The target, a thioredoxin from Eubacteriales: MIEEIKNSEEFENEIKSNAIVFADFYATWCMPCKMMSGIIDEIAKEHQEVKFIKIDVDQNTELAIKYNVMSIPTMIIFKNGNTSKTFIGVTDKSEIIAEF

The starting antibody Fv: VH: DVQLQESGPSLVKPSQTLSLTCSVTGDTIEYEFWSWIRKFPGNRLEYMGFVDHEGDSEYNPSLKSRISITRDTSKNQYYLDLNSVTTEDTATYYCANTTMRYWGQGTLVTVSA VL: DIVLTQSPATLSVTPGNSVSLSCRASQSVGDVLHWYQQKSHESPRLLIKYAAHSISGIPSRFSGSGSGTDFTLSINSVETEDFGMYFCQQGLEFPFTFGGGTKLEIK

The two are predicted to dock like this:
Amino acid sequence: MIEEIKNSEEFENEIKSNAIVFADFYATWCMPCKMMSGIIDEIAKEHQEVKFIKIDVDQNTELAIKYNVMSIPTMIIFKNGNTSKTFIGVTDKSEIIAEF
Amino acid sequence: DVQLQESGPSLVKPSQTLSLTCSVTGDTIEYEFWSWIRKFPGNRLEYMGFVDHEGDSEYNPSLKSRISITRDTSKNQYYLDLNSVTTEDTATYYCANTTMRYWGQGTLVTVSA
Amino acid sequence: DIVLTQSPATLSVTPGNSVSLSCRASQSVGDVLHWYQQKSHESPRLLIKYAAHSISGIPSRFSGSGSGTDFTLSINSVETEDFGMYFCQQGLEFPFTFGGGTKLEIK
Repeated sequence: MIEEIKNSEEFENEIKSNAIVFADFYATWCMPCKMMSGIIDEIAKEHQEVKFIKIDVDQNTELAIKYNVMSIPTMIIFKNGNTSKTFIGVTDKSEIIAEF
Repeated sequence: DVQLQESGPSLVKPSQTLSLTCSVTGDTIEYEFWSWIRKFPGNRLEYMGFVDHEGDSEYNPSLKSRISITRDTSKNQYYLDLNSVTTEDTATYYCANTTMRYWGQGTLVTVSA
Repeated sequence: DIVLTQSPATLSVTPGNSVSLSCRASQSVGDVLHWYQQKSHESPRLLIKYAAHSISGIPSRFSGSGSGTDFTLSINSVETEDFGMYFCQQGLEFPFTFGGGTKLEIK
């Protein structure tokens, strides 16, 4: 399932420990984020080779700043600890899967 | 690719219920939000509502209790019911996926006595 | 409801020239503003999401800008297939709303 990240140390551990990480930067008040969460859940069930994490930007302001998150949802794929691709806003499943 | 197709009657009498089906192929409807949008004569678009990935719906307040949007994941279809129609409900009706990147072709429904 | 006002209502252009279409929101929508093209007898086609972000398969001559209440869709070097209706849509607050549209037509 999709792990909630509570602080920067947890975030860094996940991106270091996993070959592919999909990070969802969201907020609880955000309707587009709710729409995206269903799509992310589907992708996570189909792609268990990818570690899925989510970051509440209101609880993790410093992470949002570090990764220049200006819009929500923002999703970032990390490969071997490095940013590989960023998606802004609600994004179709096929577009995301193509970047794994 | 995901494809959407609206189906239903093209003519409905005032006071009746307008019922439409959106058939989806190329992917399951289980995990997304699924929308109904209509376009009135004169090019005005109105977002009518959605059914979400849990089967719960949200409706434009302008339609209040007249609208119902439901789904049947076993048939990969979702539905629009609009009660007590008037001639002002004459429009082209579209179904669309969460991102509104994939739309059906649209179906014109005329409300006329 | 958030009202989106598009201007001009009609824009006549000679192919090869560039145009800008305006969308103004009655209150801030942040960057959650999307642009659609609709040609006669076709369904709407998503061109730009989140004010300025591209959509796969859409020609690069389409670009968007703006935030808050003022948004612009730009078409660099209009082609004959670009004529039709253009709509903006806000996706920040339910119910989502559309602008009244701009008709792009040949001069």

The site covered a helical stretch of the target from Met31 to Lys45, a loop around Ser71, and the segment from Ile88 to Glu95. It combined hydrophobic residues, including Met31, Met35, Ile39 and Val90, with charged ones such as Lys34, Glu42 and Asp92. Antibody residues are labelled heavy or light, and numbering is sequential along each chain. Every structure and outcome here was predicted computationally, and none was tested in an experiment.

## Mutant 1: heavy H53Y

The swap H53Y in CDR-H2 was predicted to be neutral. Heavy His53 had rested against target Gly38. Tyrosine kept that contact, reached target Lys34, and formed hydrogen bonds with the Lys34 backbone and with Ser37. The extra contacts brought no computed advantage, so the starting design was retained.

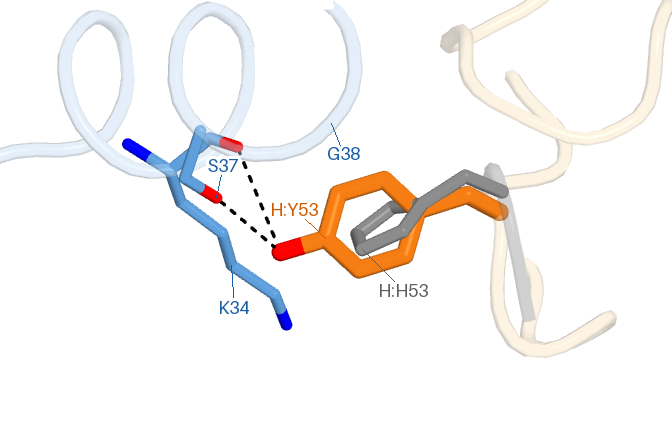
Heavy H53Y, with the old side chain in gray, the new one in orange, and target Lys34, Ser37 and Gly38 in blue. These views use one predicted model apiece and draw its polar contacts as dashes; a bond that most other predictions lack is treated as absent in the text.

## Mutant 2: heavy R101W + Y102Q

Computed binding went down with R101W + Y102Q in CDR-H3. Heavy Arg101 had formed a salt bridge with target Glu95, whereas tryptophan lay against target Val90 and Asp92. Glutamine gave up heavy Tyr102's contact with Asp92, and heavy Asn97, Thr98 and Thr99 also lost interactions. Removing a positive charge beside an acidic patch may have hurt, though neither swap was tested alone.

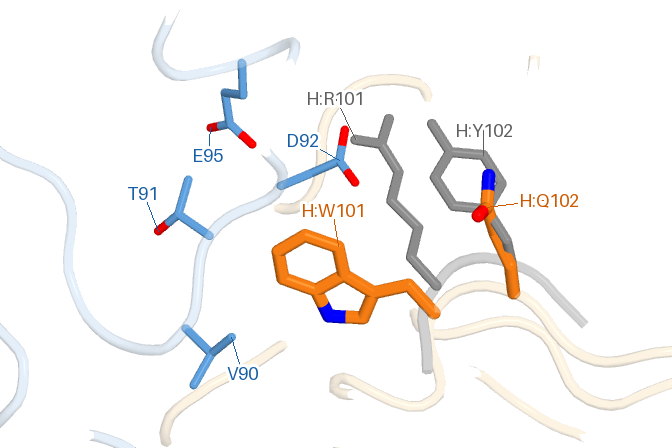
Heavy R101W + Y102Q beside target Val90, Thr91, Asp92 and Glu95.

## Mutant 3: heavy D52E

D52E in CDR-H2 left computed binding about the same and was not kept. Heavy Asp52 had only grazed target Lys34, and the longer glutamate found no stable partner. Heavy His53 lost its contact with target Gly38, and heavy Glu32 came near the like-charged target Glu42, at no evident net cost.

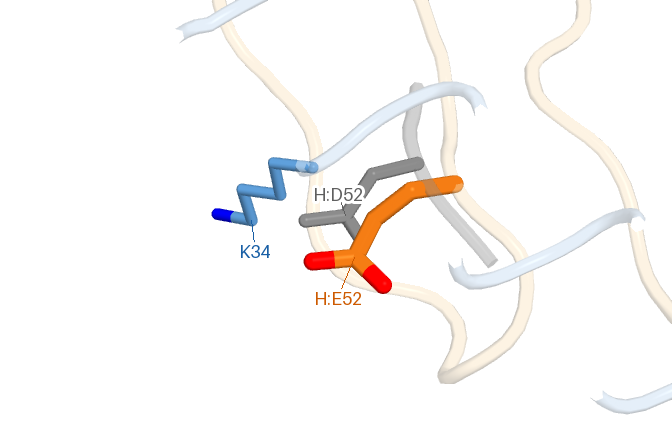
Heavy D52E near target Lys34.

## Mutant 4: heavy D52K

At the same position, D52K was predicted to be strongly deleterious. Like glutamate, lysine made no lasting contact. Heavy Glu32 again approached target Glu42, while heavy Tyr31 gained a hydrogen bond to target Lys45. Since both acids were tolerated here, repulsion between the new lysine and target Lys34 is a plausible cause.

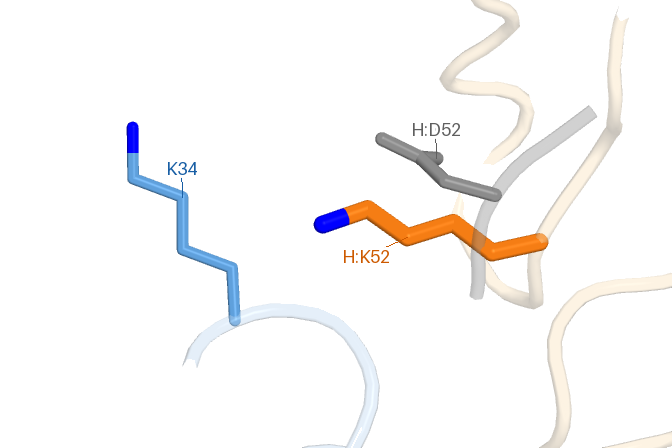
Heavy D52K near target Lys34.

## Mutant 5: heavy N97E + T98I

The CDR-H3 pair N97E + T98I was computed to be highly unfavorable. Heavy Asn97 had hydrogen-bonded to target Asp92, and heavy Thr98 had sat against target Met35 and Ile39. The mutant could not be placed reliably on the target, so its contacts are unknown. An acid facing Asp92, added bulk at heavy position 98, or both could have been responsible.

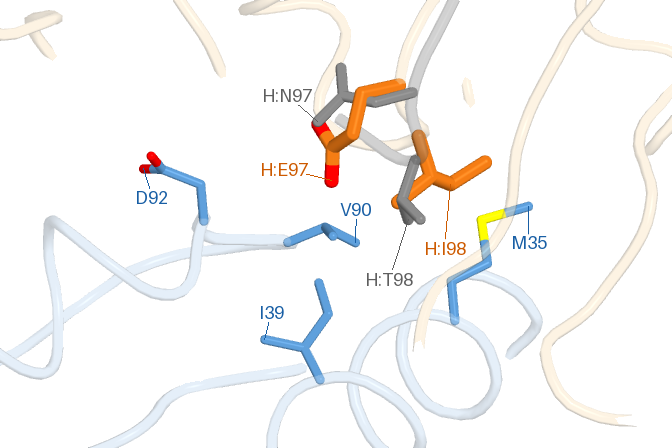
Heavy N97E + T98I with target Met35, Ile39, Val90 and Asp92.

## Mutant 6: light D31T

D31T in CDR-L1 was predicted to be harmful. Light Asp31 had formed a hydrogen bond with target Ser71, which threonine merely brushed. A carboxylate is a good acceptor for a serine hydroxyl, and losing it probably outweighed a new hydrogen bond between heavy Tyr31 and target Lys45. The starting design remained the best design so far.

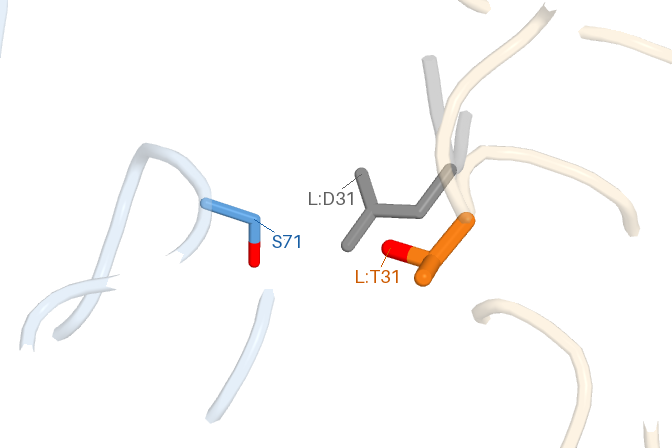
Light D31T next to target Ser71.

## Mutant 7: heavy Y31W + F33Y

Computed binding went up with Y31W + F33Y in CDR-H1, making this the best design so far. Heavy Tyr31 had leaned on target Glu42, while tryptophan spread across Asp41, Glu42 and Lys45. A broad indole ring can cover the carbon portions of such charged side chains. Heavy Tyr33 met target Lys34 and Met35, just as phenylalanine had. The contacts changed more at heavy position 31, but the gain can be assigned only to the pair. Both swaps were carried forward.

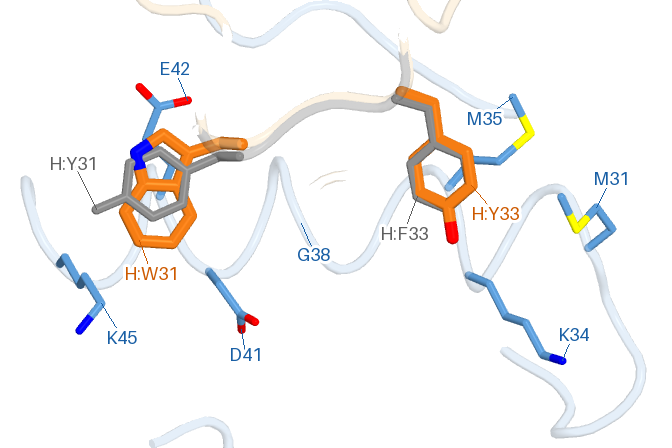
Heavy Y31W + F33Y along target residues including Lys34, Met35, Asp41, Glu42 and Lys45.

## Mutant 8: heavy F50L + Y102R

Added to that design, F50L + Y102R was computed to be unfavorable. Heavy Phe50 in CDR-H2 had pressed against target Met31, which leucine scarcely reached. In CDR-H3, heavy Tyr102 had only skimmed target Asp92, and arginine made no stable contact. Aromatic rings pair well with methionine, so losing the heavy Phe50 ring may have mattered, although the arginine could also have contributed.

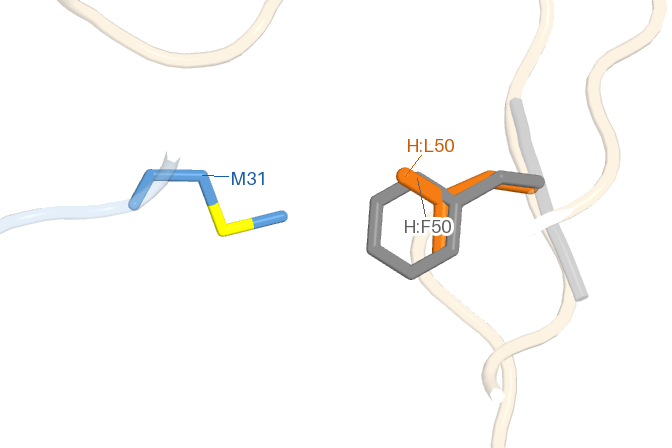
Heavy F50L beside target Met31.

## Mutant 9: light V32L

With V32L in CDR-L1, computed binding went down sharply. Light Val32 had made only glancing contact with target Pro32, and leucine met it more fully. The contacts do not explain the loss. Possibly the rigid proline left too little room for a longer side chain.

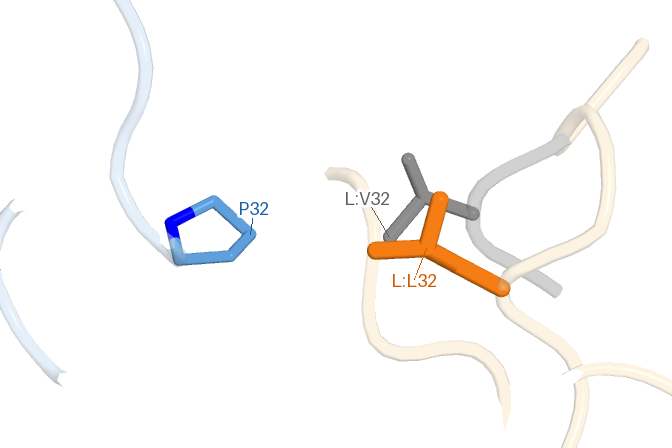
Light V32L next to target Pro32.

## Mutant 10: heavy T99W + light K49R

Heavy T99W + light K49R was predicted to be very harmful. In CDR-H3, tryptophan preserved heavy Thr99's contacts with target Val90 and Asp92, including the hydrogen bond, but lost Thr91. In the framework, light Lys49 had hydrogen-bonded to target Thr91 and the Ile88 backbone, whereas arginine bonded to the backbones of Ile88 and Val90.

Nearby, heavy Asn97 lost its bond to target Asp92, heavy Thr98 parted from target Ile39, and light Tyr50 from target Ile88. This suggests that the larger pair disturbed a closely fitted region.

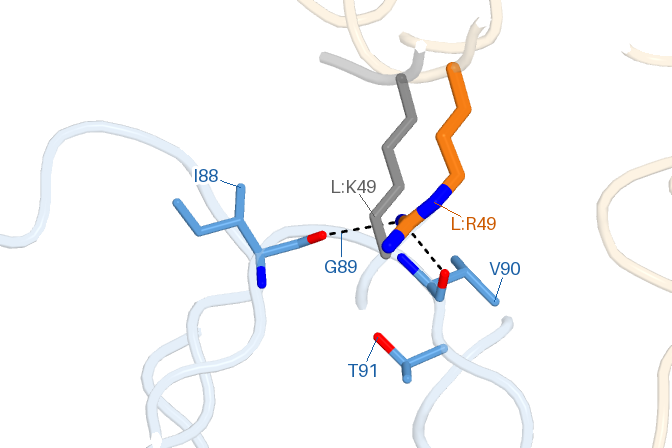
Light K49R with target Ile88, Gly89, Val90 and Thr91.

## Mutant 11: heavy T98W

The single CDR-H3 swap T98W was predicted to be severely deleterious. Heavy Thr98 had nestled against target Met35 and Ile39, and with tryptophan no trustworthy arrangement of the complex emerged. The isoleucine-containing pair had ended the same way. Although this patch is hydrophobic, it probably had room for only a small side chain.

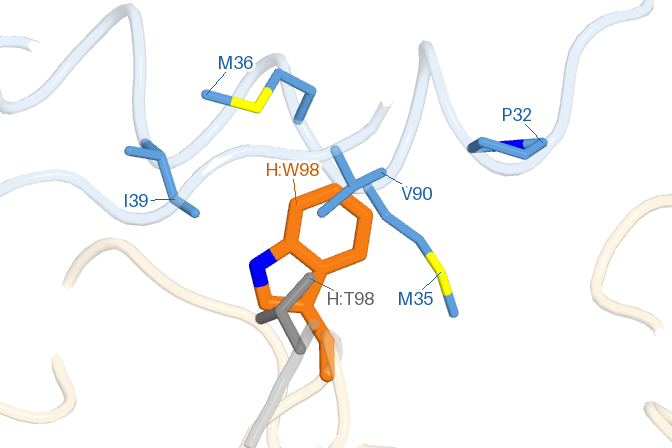
Heavy T98W among target Pro32, Met35, Met36, Ile39 and Val90.

## Mutant 12: heavy Y33F + light D31Y

Computed binding fell steeply with heavy Y33F + light D31Y. The restored heavy Phe33 still contacted target Lys34 and Met35. Light Tyr31 lost the aspartate's hydrogen bond and only brushed target Met70 and Ser71, and light Lys49 lost its bond to the target Ile88 backbone.

Several new interactions failed to compensate: salt bridges from heavy Asp52 to target Lys34 and from light Lys49 to target Glu95, and a hydrogen bond from light Tyr50 to the target Val90 backbone. The missing Ser71 bond echoed light D31T, though either swap could have contributed.

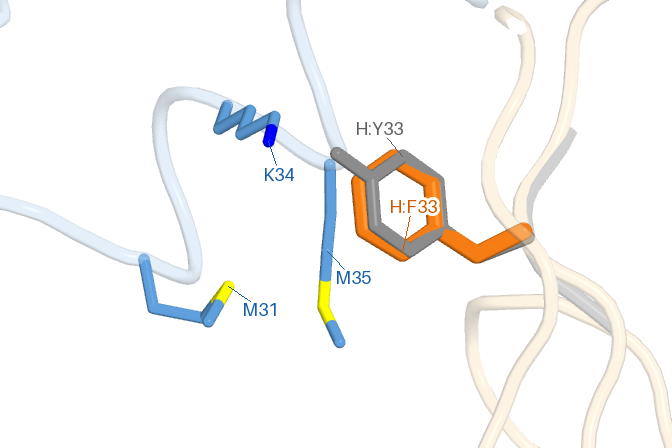
Heavy Y33F beside target Met31, Lys34 and Met35.

## Mutant 13: heavy N97Y + Y102N

In CDR-H3, N97Y + Y102N was computed to be strongly unfavorable. Heavy Asn97 had supplied a hydrogen bond to target Asp92, while heavy Tyr102 had been marginal there. The mutant's placement was too uncertain to read contacts from. Both pairs that replaced heavy Asn97 had this result, which suggests, without isolating it, a need for the compact amide.

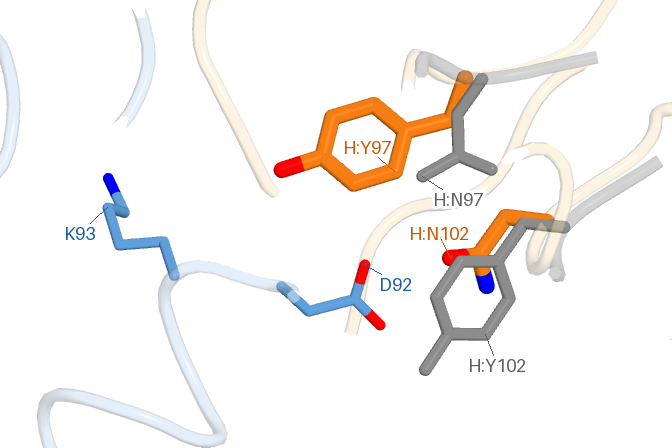
Heavy N97Y + Y102N near target Asp92 and Lys93.

## Mutant 14: light D31S

D31S in CDR-L1 sent computed binding far down. Serine, like threonine and tyrosine before it, made only faint contact with target Ser71 in place of light Asp31's hydrogen bond. A hydroxyl apparently could not stand in for the charge or geometry of the carboxylate. Mutant 7 remained the best design so far.

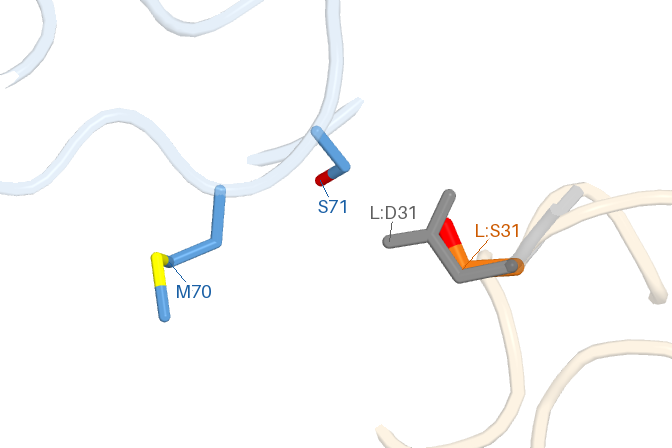
Light D31S with target Met70 and Ser71.

## Mutant 15: heavy Y33T

Y33T in CDR-H1 was predicted to be beneficial, and this mutant became the best design so far. Threonine kept heavy Tyr33's contact with target Met35 but released Lys34, which formed a salt bridge with heavy Asp52. Heavy Phe50 also reached target Met35, and heavy Trp31 gained a backbone-to-backbone hydrogen bond with target Ile39. The smaller side chain seems to have let its neighbors settle against the helix, even though it touched less of the target itself.

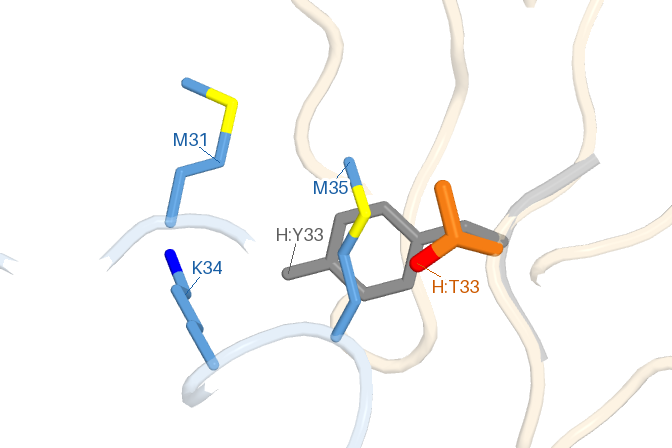
Heavy Y33T beside target Met31, Lys34 and Met35.

## Mutant 16: heavy T33F

Returning to the original residue with T33F was computed to be unfavorable, so threonine stayed. Phenylalanine contacted target Lys34 as well as Met35, but heavy Asp52 and His53 lost their interactions with that lysine, and heavy Trp31 lost its backbone bond to target Ile39. This supported the idea that a ring here hinders its neighbors. The salt bridge had coexisted with heavy Phe33 in mutant 12, however, so the ring did not strictly exclude it.

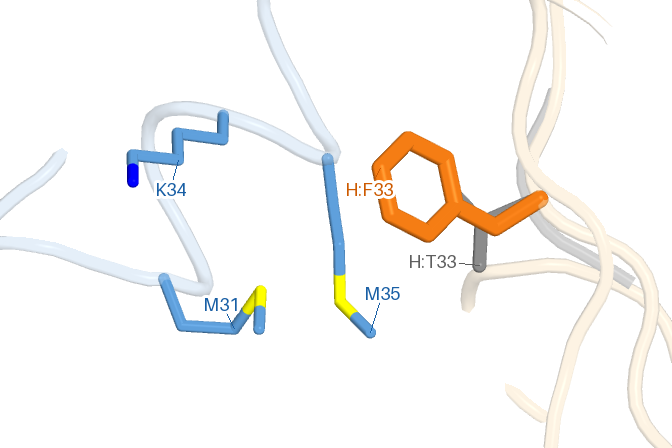
Heavy T33F beside target Met31, Lys34 and Met35.

## The resulting design

The best design overall was mutant 15, which differed from the start by heavy Y31W + F33T and was predicted to bind far better.

Its sequence: VH: DVQLQESGPSLVKPSQTLSLTCSVTGDTIEWETWSWIRKFPGNRLEYMGFVDHEGDSEYNPSLKSRISITRDTSKNQYYLDLNSVTTEDTATYYCANTTMRYWGQGTLVTVSA VL: DIVLTQSPATLSVTPGNSVSLSCRASQSVGDVLHWYQQKSHESPRLLIKYAAHSISGIPSRFSGSGSGTDFTLSINSVETEDFGMYFCQQGLEFPFTFGGGTKLEIK

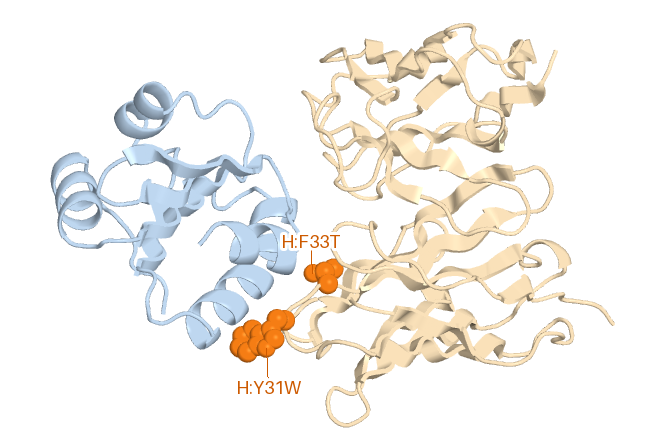
The whole final complex, with the target in pale blue, the antibody in pale orange, and the side chains changed by heavy Y31W + F33T as orange spheres.

## What this target wants from a binder

Along the target's helical stretch, the predictions favored a broad aromatic at heavy position 31, covering target Gly38, Asp41, Glu42 and Lys45, combined with a small threonine at heavy position 33 against target Met35. In that arrangement, heavy Asp52 and Glu54 paired with target Lys34. Heavy Phe50 and light Phe96 set their rings against target Met31 and Met35, with light Phe94 joining them at Met31.

Around target Val90, Thr91 and Asp92, the predictions favored keeping the compact, polar heavy Asn97, Thr98 and Thr99, along with light Lys49 as a hydrogen-bond donor and heavy Arg101 as a positive partner for target Asp92 and Glu95. Much of that evidence came from paired swaps. At target Ser71, light Asp31 was preferred to every replacement tried.

The predictions argued against added bulk at heavy positions 97 to 99 or light position 32, a positive charge at heavy position 52, and removal of the acid at light position 31. Extra contacts alone did not reliably raise computed binding, so a side chain is best judged together with what its neighbors gain or lose.